The target was a DUF3467 domain-containing protein from Actinomycetes. Its site combined an exposed strand edge with a helical face that mixed hydrophobic and charged side chains.

Target sequence: MANPPERREYDIDIPAEVEPGTYADFASIWHTADSFVLDFAVLKRPPKPSVGEDGSRVLKVPTRVVTRVRVPPSQVFEIMKGLEKQLSMWERSHGVKRRSPEDT

Starting binder, a 91-residue minibinder: SAAAALILLIALLVAYFLGEEDGNPNNVFVVQFNPEYIRRYVAGDPDIKDDDEVAKVYIAPMKNGKVTADAKIITHAKFEEMRRKFREKMQ

Predicted structure:
């Protein structure tokens, strides 16, 4: 008799310090030839006007990266697909995207 | 959470579409989210308009480690356009 494929069960552990999530004001996105890097950052202090070394006016924006995620380039497209699907499902179940006149 | 999915999707769609349009592998994309938009979207605000700001995007050269680019505004309409184009590629 043919055996069915092995069933996978993921045991997801969410530590207490992670459960609230992380607030981020900024995301910095870049890549190298071999990886994508997603930096999520917050404003560390209020922005402060200053003078640059060349005498120009600058606004100093002190930031702190609170989370860095590195992903293989092959996974970026899959992550984006997953996010789009999940957001669309969430919107449908909560009635968020009602711009059409027929969606009242 | 829906806010996390929204934030991640905004950032990734910007990197995906604006990165291709920019074409410079030495540039970094910095996405500054509009927290008011995020809050309104998650709350299901029916009054979100096409011109509402979703985020500002700064494009900067990596070699100095400083972000000095002019901001590009991502509007609600542009965000939805990027989602639509991306859904076409998901086929």
């Amino acid at each position: 008799m043919a055996n069915p494929p092995e069933r996978r069960e993921y045991d997801i552990d969410i530590p207490a310090e992670v459960e609230p999530g992380t607030y981020a004001d900024f995301a910095s996105i870049w890549h190298t030839a071999d990886s994508f890097v997603l930096d999520f950052a917050v404003l560390k202090r209020p922005p402060k006007p200053s003078v640059g070394e060349d005498g120009s006016r600058v606004l100093k924006v002190p930031t702190r990266v609170v989370t860095r995620v590195r992903v293989p380039p092959s996974q970026v497209f899959e992550i984006m697909k997953g996010l789009e699907k999940q957001l669309s499902m969430w919107e449908r179940s909560h009635g968020v995207k009602r711009r059409s006149p027929e969606d009242t | 959470s829906a806010a996390a999915a929204l934030i991640l999707l905004i950032a990734l769609l910007v990197a995906y579409f604006l990165g291709e349009e920019d074409g410079n592998p030495n540039n970094v994309f910095v996405v500054q989210f509009n927290p008011e938009y995020i809050r309104r979207y998650v709350a299901g605000d029916p009054d979100i308009k096409d011109d509402d700001e979703v985020a500002k995007v700064y494009i900067a050269p990596m070699k100095n480690g400083k972000v000095t680019a002019d901001a590009k505004i991502i509007t609600h309409a542009k965000f939805e356009e990027m989602r639509r184009k991306f859904r076409e590629k998901m086929q």

All structures and binding changes here were computed by a model, not observed in experiments. Each trial made changes to the binder that was best so far, called the incumbent.

Trial 1 was Ala15Phe + Phe29Trp. Ala15, in the first helix, packed against target Ile29, and Phe29, in the binder's strand, shared a backbone hydrogen bond with that residue. The variant was predicted to associate about as readily as the incumbent, which stayed. Phe15 also reached target Phe36, and Trp29 kept the bond, so the extra bulk seemed tolerated but unrewarded.

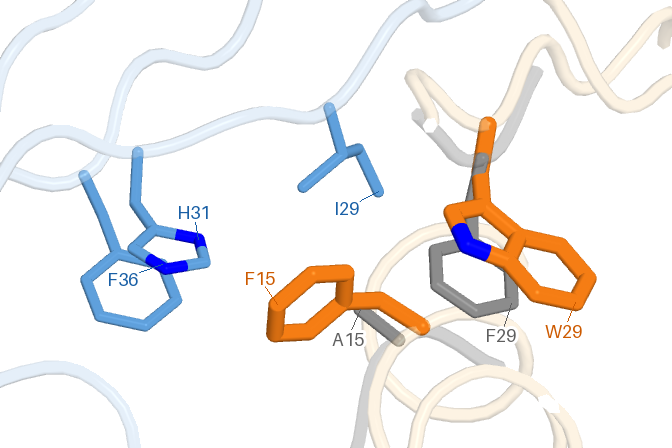
Ala15Phe and Phe29Trp beside target Ile29, His31 and Phe36, with old side chains gray, new ones orange and target residues blue. Dashes in these pictures mark polar contacts in a single prediction; a bond that most other predictions lack is treated as absent in the text.

Trial 2 was Ile7Arg + Pro35Arg + Glu80Asp, one change in each helix. The old residues only brushed target Phe40, Tyr23 and Arg99, respectively. The predicted call was enhanced binding, and all three changes were carried forward. Arg7 packed against target Tyr23 and hydrogen-bonded to the backbone of Ala24. Arg35 hydrogen-bonded to target Tyr23 and formed a salt bridge with Asp25, while Asp80 stayed peripheral. The arginines' long reach and polar tips plausibly suited this end of the target strand, though neither was tested alone.

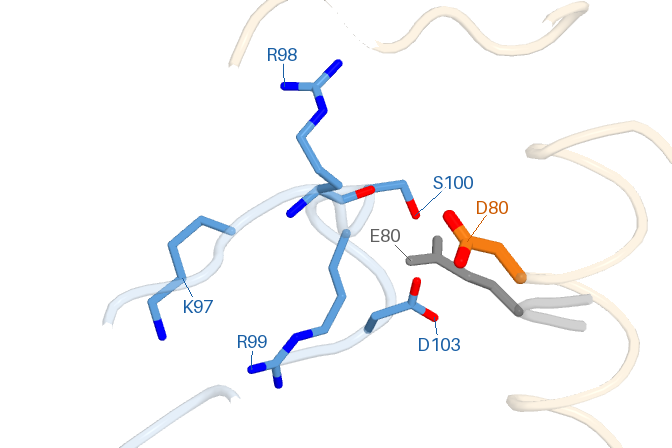
Glu80Asp near target Arg98, Arg99 and Asp103.

Trial 3 was Leu12Met + Val31Tyr + Met90Ala. Leu12 sat against target Ile29 and Met80, Val31 paired its backbone with target Ala27, and Met90 lay across target Lys81, Glu84 and Lys85. The modelled interaction was greatly weakened, and the incumbent stayed. With no reliable pose, one could only suspect that tyrosine crowded the paired strands.

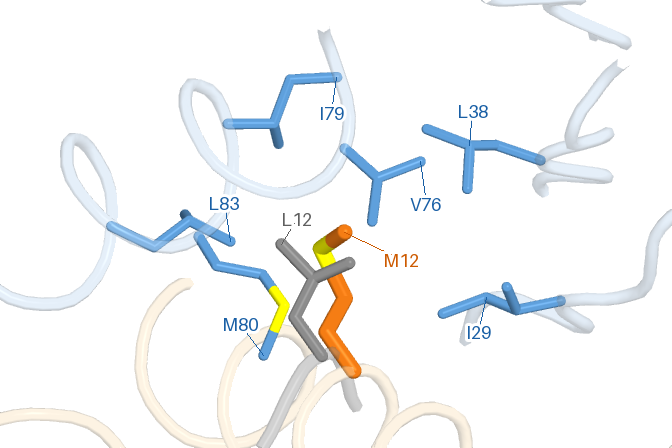
Leu12Met among target Ile29, Leu38, Met80 and Leu83.

Trial 4 was Val28Asn + His76Tyr + Met90Gly. Val28 rested on target Trp30, His76 had no consistent contact, and Met90 lay along the target helix. Predicted association was about level with the incumbent's, so nothing was kept. Asn28 still met target Trp30, Tyr76 grazed Lys97 and Arg99, and Gly90 gave up nearly all of methionine's packing. That side chain thus looked dispensable, making Met90Ala an unlikely culprit in trial 3.

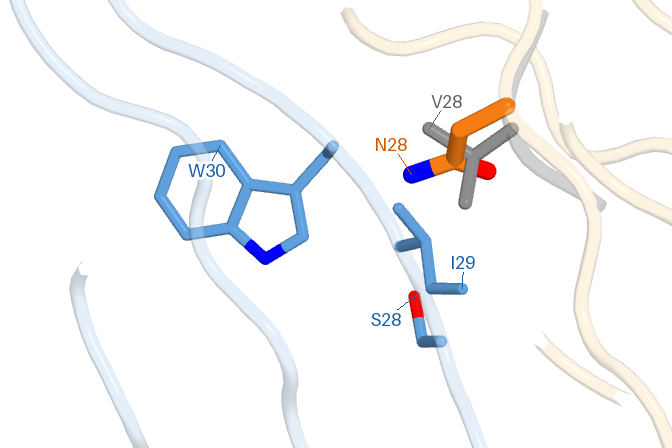
Val28Asn beside target Ser28, Ile29 and Trp30.

Trial 5 was Ala5Leu + Arg7Val + Gln32Phe. Ala5 skimmed target Leu83, Arg7 engaged target Tyr23 and Ala24, and Gln32 lay against target Phe26. The computed call was reduced binding, leaving the incumbent in place. Leu5 reached target Gln86 and Phe32 retained the Phe26 contact, but valine could not replace arginine's hydrogen bond. That loss was a plausible cause.

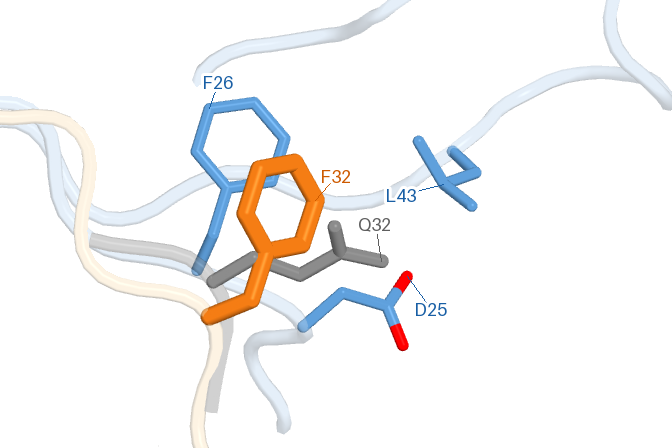
Gln32Phe near target Asp25, Phe26 and Leu43.

Trial 6 was Gln32Glu + Asp80Asn + Arg84His. Gln32 packed against target Phe26, Asp80 grazed target Arg99, and Arg84 had no regular partner. The predicted interaction was preserved, and the incumbent remained. Glu32 kept its packing, Asn80 stayed marginal, and His84 hydrogen-bonded to target Glu102, a new contact that brought no evident net gain.

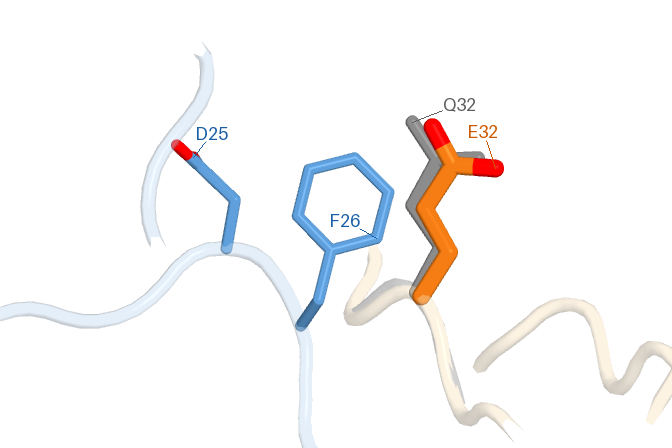
Gln32Glu beside target Asp25 and Phe26.

Trial 7 was Val31Asn + Arg35Trp + Arg83Lys. Val31 paired with target Ala27, and Arg35 held target Tyr23 and Asp25. Arg83, in the third helix, formed salt bridges with target Glu84 and Glu91, hydrogen-bonded to Ser88 and packed against Leu87. The variant was predicted to associate far less readily and was dropped. No dependable pose emerged, and with three anchors altered together, blame could not be assigned.

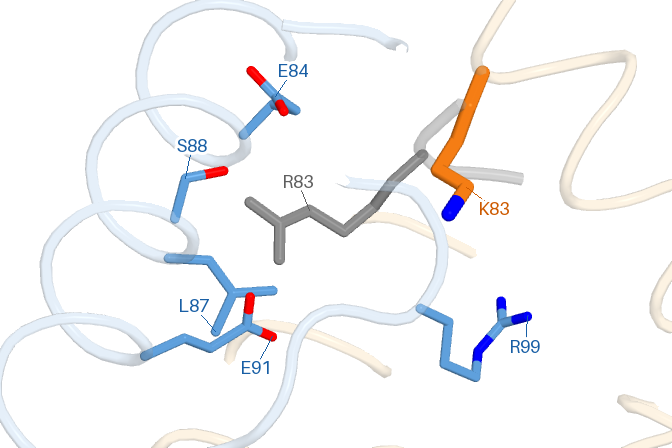
Arg83Lys near target Glu84, Leu87, Ser88 and Glu91.

Trial 8 was Phe29Met + Arg83Asn. In this incumbent, Phe29 only brushed target Ala27, Ser28 and Ile29, while Arg83 bridged the two target glutamates. The predicted call was weaker binding, so the incumbent stayed. Met29 regained the backbone bond to target Ile29, but Asn83 hardly reached Glu84. Short and uncharged, asparagine probably forfeited more than the strand recovered.

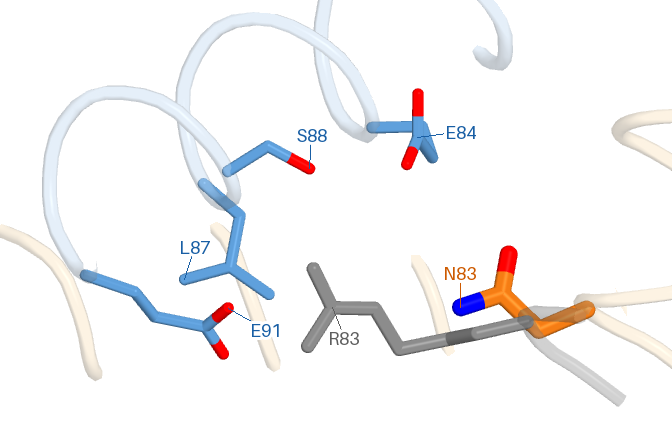
Phe29Met's companion change, Arg83Asn, facing target Glu84, Leu87, Ser88 and Glu91.

Trial 9 was Ile48Val + Met62Arg, both in loops. Ile48 made no lasting contact, and Met62 grazed target His31. The modelled interaction was essentially unchanged, and neither change was kept. Val48 stayed clear of the target, while Arg62 packed against target Trp30 and hydrogen-bonded to the His31 backbone, apparently to little effect.

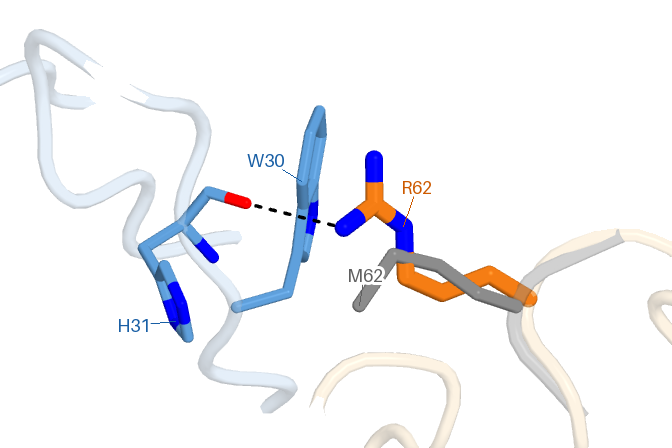
Met62Arg beside target Trp30 and His31.

Trial 10 was Phe29Val + Gly44Ala. Phe29 sat loosely along the target strand, and Gly44, in a loop, skimmed target Val96. The variant was predicted to associate far more readily and became the incumbent. Val29 restored the backbone bond to target Ile29, and Ala44 lightly touched His94 and Val96. Elsewhere, binder Asp50 formed a salt bridge with target Arg99, and binder Asn64 hydrogen-bonded to target Glu53. Beta-branched valine favors strands and may have steadied the pairing, while alanine may have stiffened its loop. The bond alone hardly explained the gain, since tryptophan and methionine had also made it.

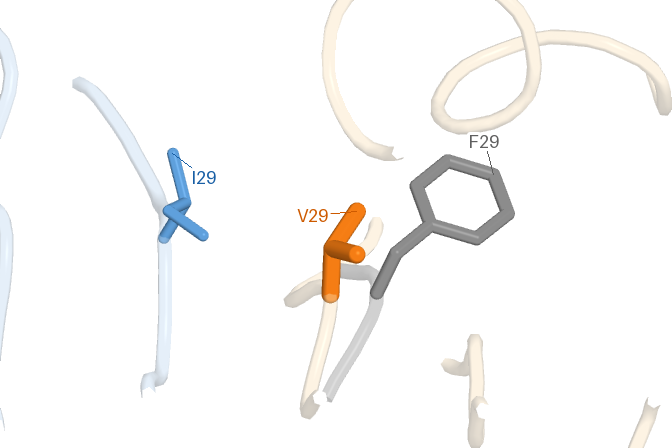
Phe29Val beside target Ile29.

Trial 11 was Val31Arg + Glu88Leu. Val31 paired with target Ala27, and Glu88 had no stable contact. The computed call was sharply reduced binding, with no trustworthy pose, and the incumbent stayed. Tyrosine, asparagine and arginine at position 31 had each accompanied a collapse, suggesting a need for a compact hydrophobic residue, although none was tried alone.

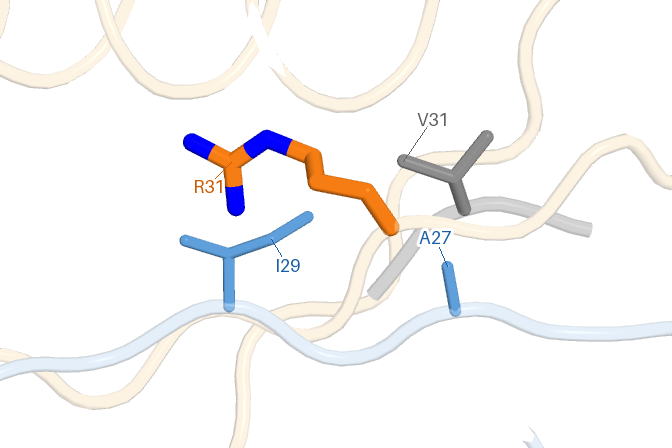
Val31Arg near target Ala27 and Ile29, with the variant laid onto the incumbent's pose.

Trial 12 was Asp80Ser + Glu88Val. Asp80 brushed target Arg99, and Glu88 had no steady partner. The predicted interaction was maintained, and the incumbent was retained. Neither new residue engaged the target. Tolerance of valine at position 88 pointed further toward Val31Arg as the trouble in trial 11.

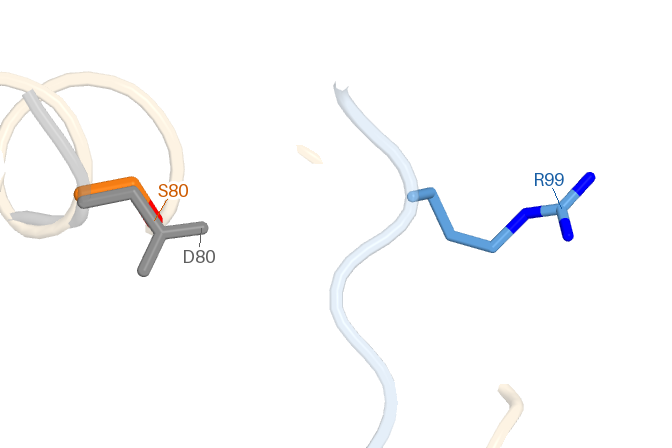
Asp80Ser near target Arg99.

Trial 13 was Ala2Pro + Asn64Asp + Asp80Met. Ala2 packed against target Trp90, Asn64 hydrogen-bonded to target Glu53, and Asp80 grazed target Arg99. Modelled association matched the incumbent's, and the changes were set aside. Pro2 kept its packing, and Met80 made no regular contact. Asp64 placed like charge near target Glu53, perhaps offset by a new salt bridge from binder Lys63.

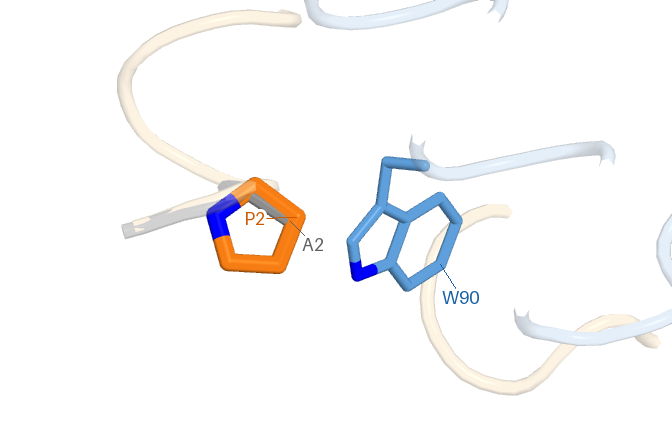
Ala2Pro beside target Trp90.

Trial 14 was Asn64Asp + Thr68Val. Asn64 bonded to target Glu53, and Thr68, also in a loop, skimmed target Val58. The predicted call was no real effect, so the incumbent stood. Val68 lost its light contact, and Asp64 again faced target Glu53, now without the Lys63 bridge. Binder Asp50 also lost its bridge to target Arg99, so these loop contacts seemed to matter little.

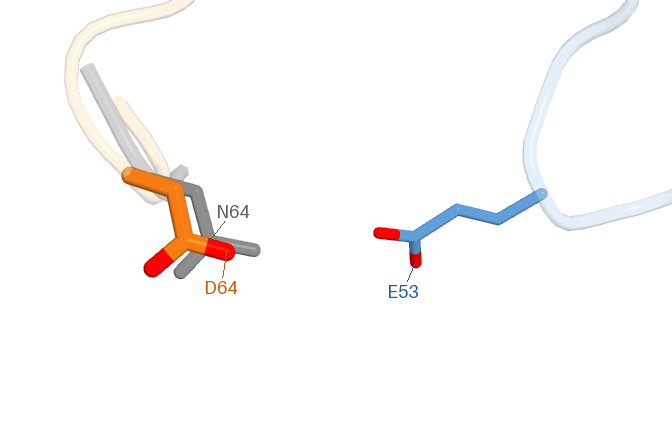
Asn64Asp near target Glu53.

Trial 15 was Val30Phe + Phe33Tyr + Arg87Asp. Val30 brushed target Ala27 and Ser28. Phe33 paired its backbone with target Asp25 and packed against Asp25, Phe26 and Ala27, while Arg87 formed salt bridges with target Glu84 and Asp103. The computed interaction was greatly weakened, and the variant was dropped. Phe30 stayed marginal, Tyr33 lost all steady contact, and Asp87 set a negative charge beside target Glu84. A poorly accommodated hydroxyl, the charge reversal, or both could have been responsible.

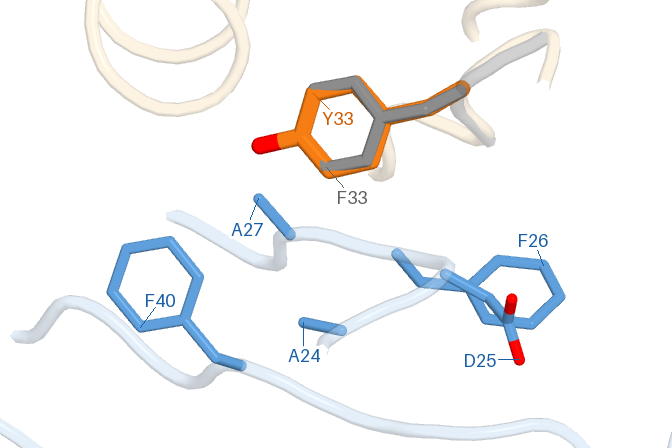
Phe33Tyr among target Asp25, Phe26, Ala27 and Phe40.

Trial 16 was Leu6Trp + Val29His + Phe86Tyr. Leu6 grazed target Leu87, Val29 paired with target Ile29, and Phe86 nestled against target Phe77, Met80 and Lys81. The variant was predicted to associate far less readily, and the incumbent stayed. No credible pose remained to explain why, though added polarity in the strand or against the target's hydrophobic patch was a reasonable suspect.

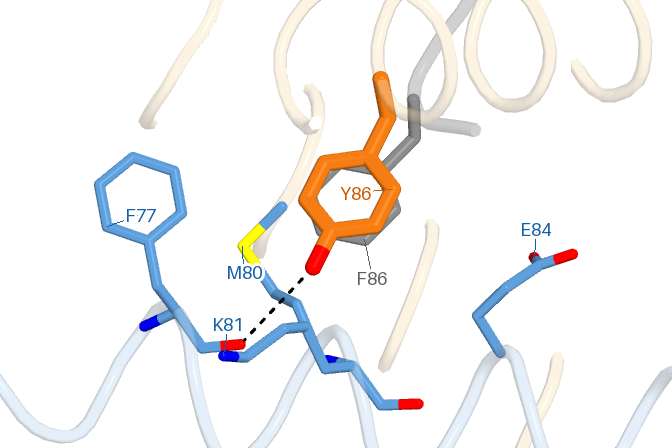
Phe86Tyr beside target Phe77, Met80, Lys81 and Glu84.

The best design was that of trial 10, carrying Ile7Arg + Phe29Val + Pro35Arg + Gly44Ala + Glu80Asp. It was predicted to bind far better than the start, through a confidently modelled interface.

Final binder: SAAAALRLLIALLVAYFLGEEDGNPNNVVVVQFNREYIRRYVAADPDIKDDDEVAKVYIAPMKNGKVTADAKIITHAKFDEMRRKFREKMQ

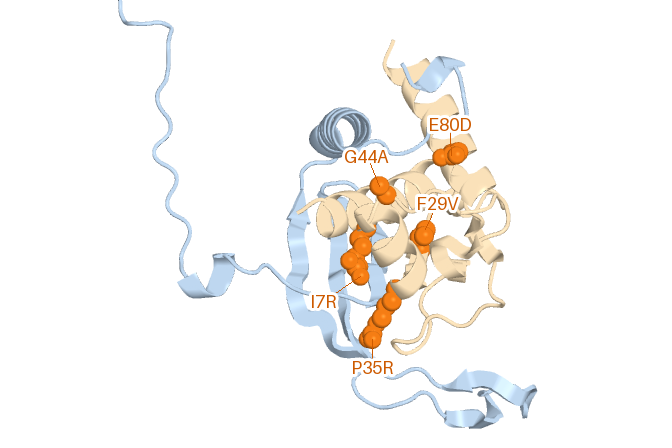
The whole final complex, with the target pale blue, the binder pale orange and side chains that differ from the start as orange spheres.

Overall, the predictions favored a binder strand paired with target Asp25, Ala27 and Ile29, using valines at binder positions 29 and 31 and phenylalanine at 33. Hydrophobic binder residues Leu8, Leu9, Leu12, Tyr16 and Phe86 covered target Leu38, Phe40, Phe77, Met80 and Leu83, though most were never varied. Arginines were favored at binder positions 7 and 35, facing target Tyr23 through Asp25, and at 83 and 87, facing the acidic helix around target Glu84. Binder positions 64, 80, 88 and 90 looked permissive, and extra peripheral contacts earned little. With the caveat that changes always came in groups, the predictions argued against bulky or polar residues at 31, added hydroxyls at 33 or 86, and removing or reversing the charge of those four arginines.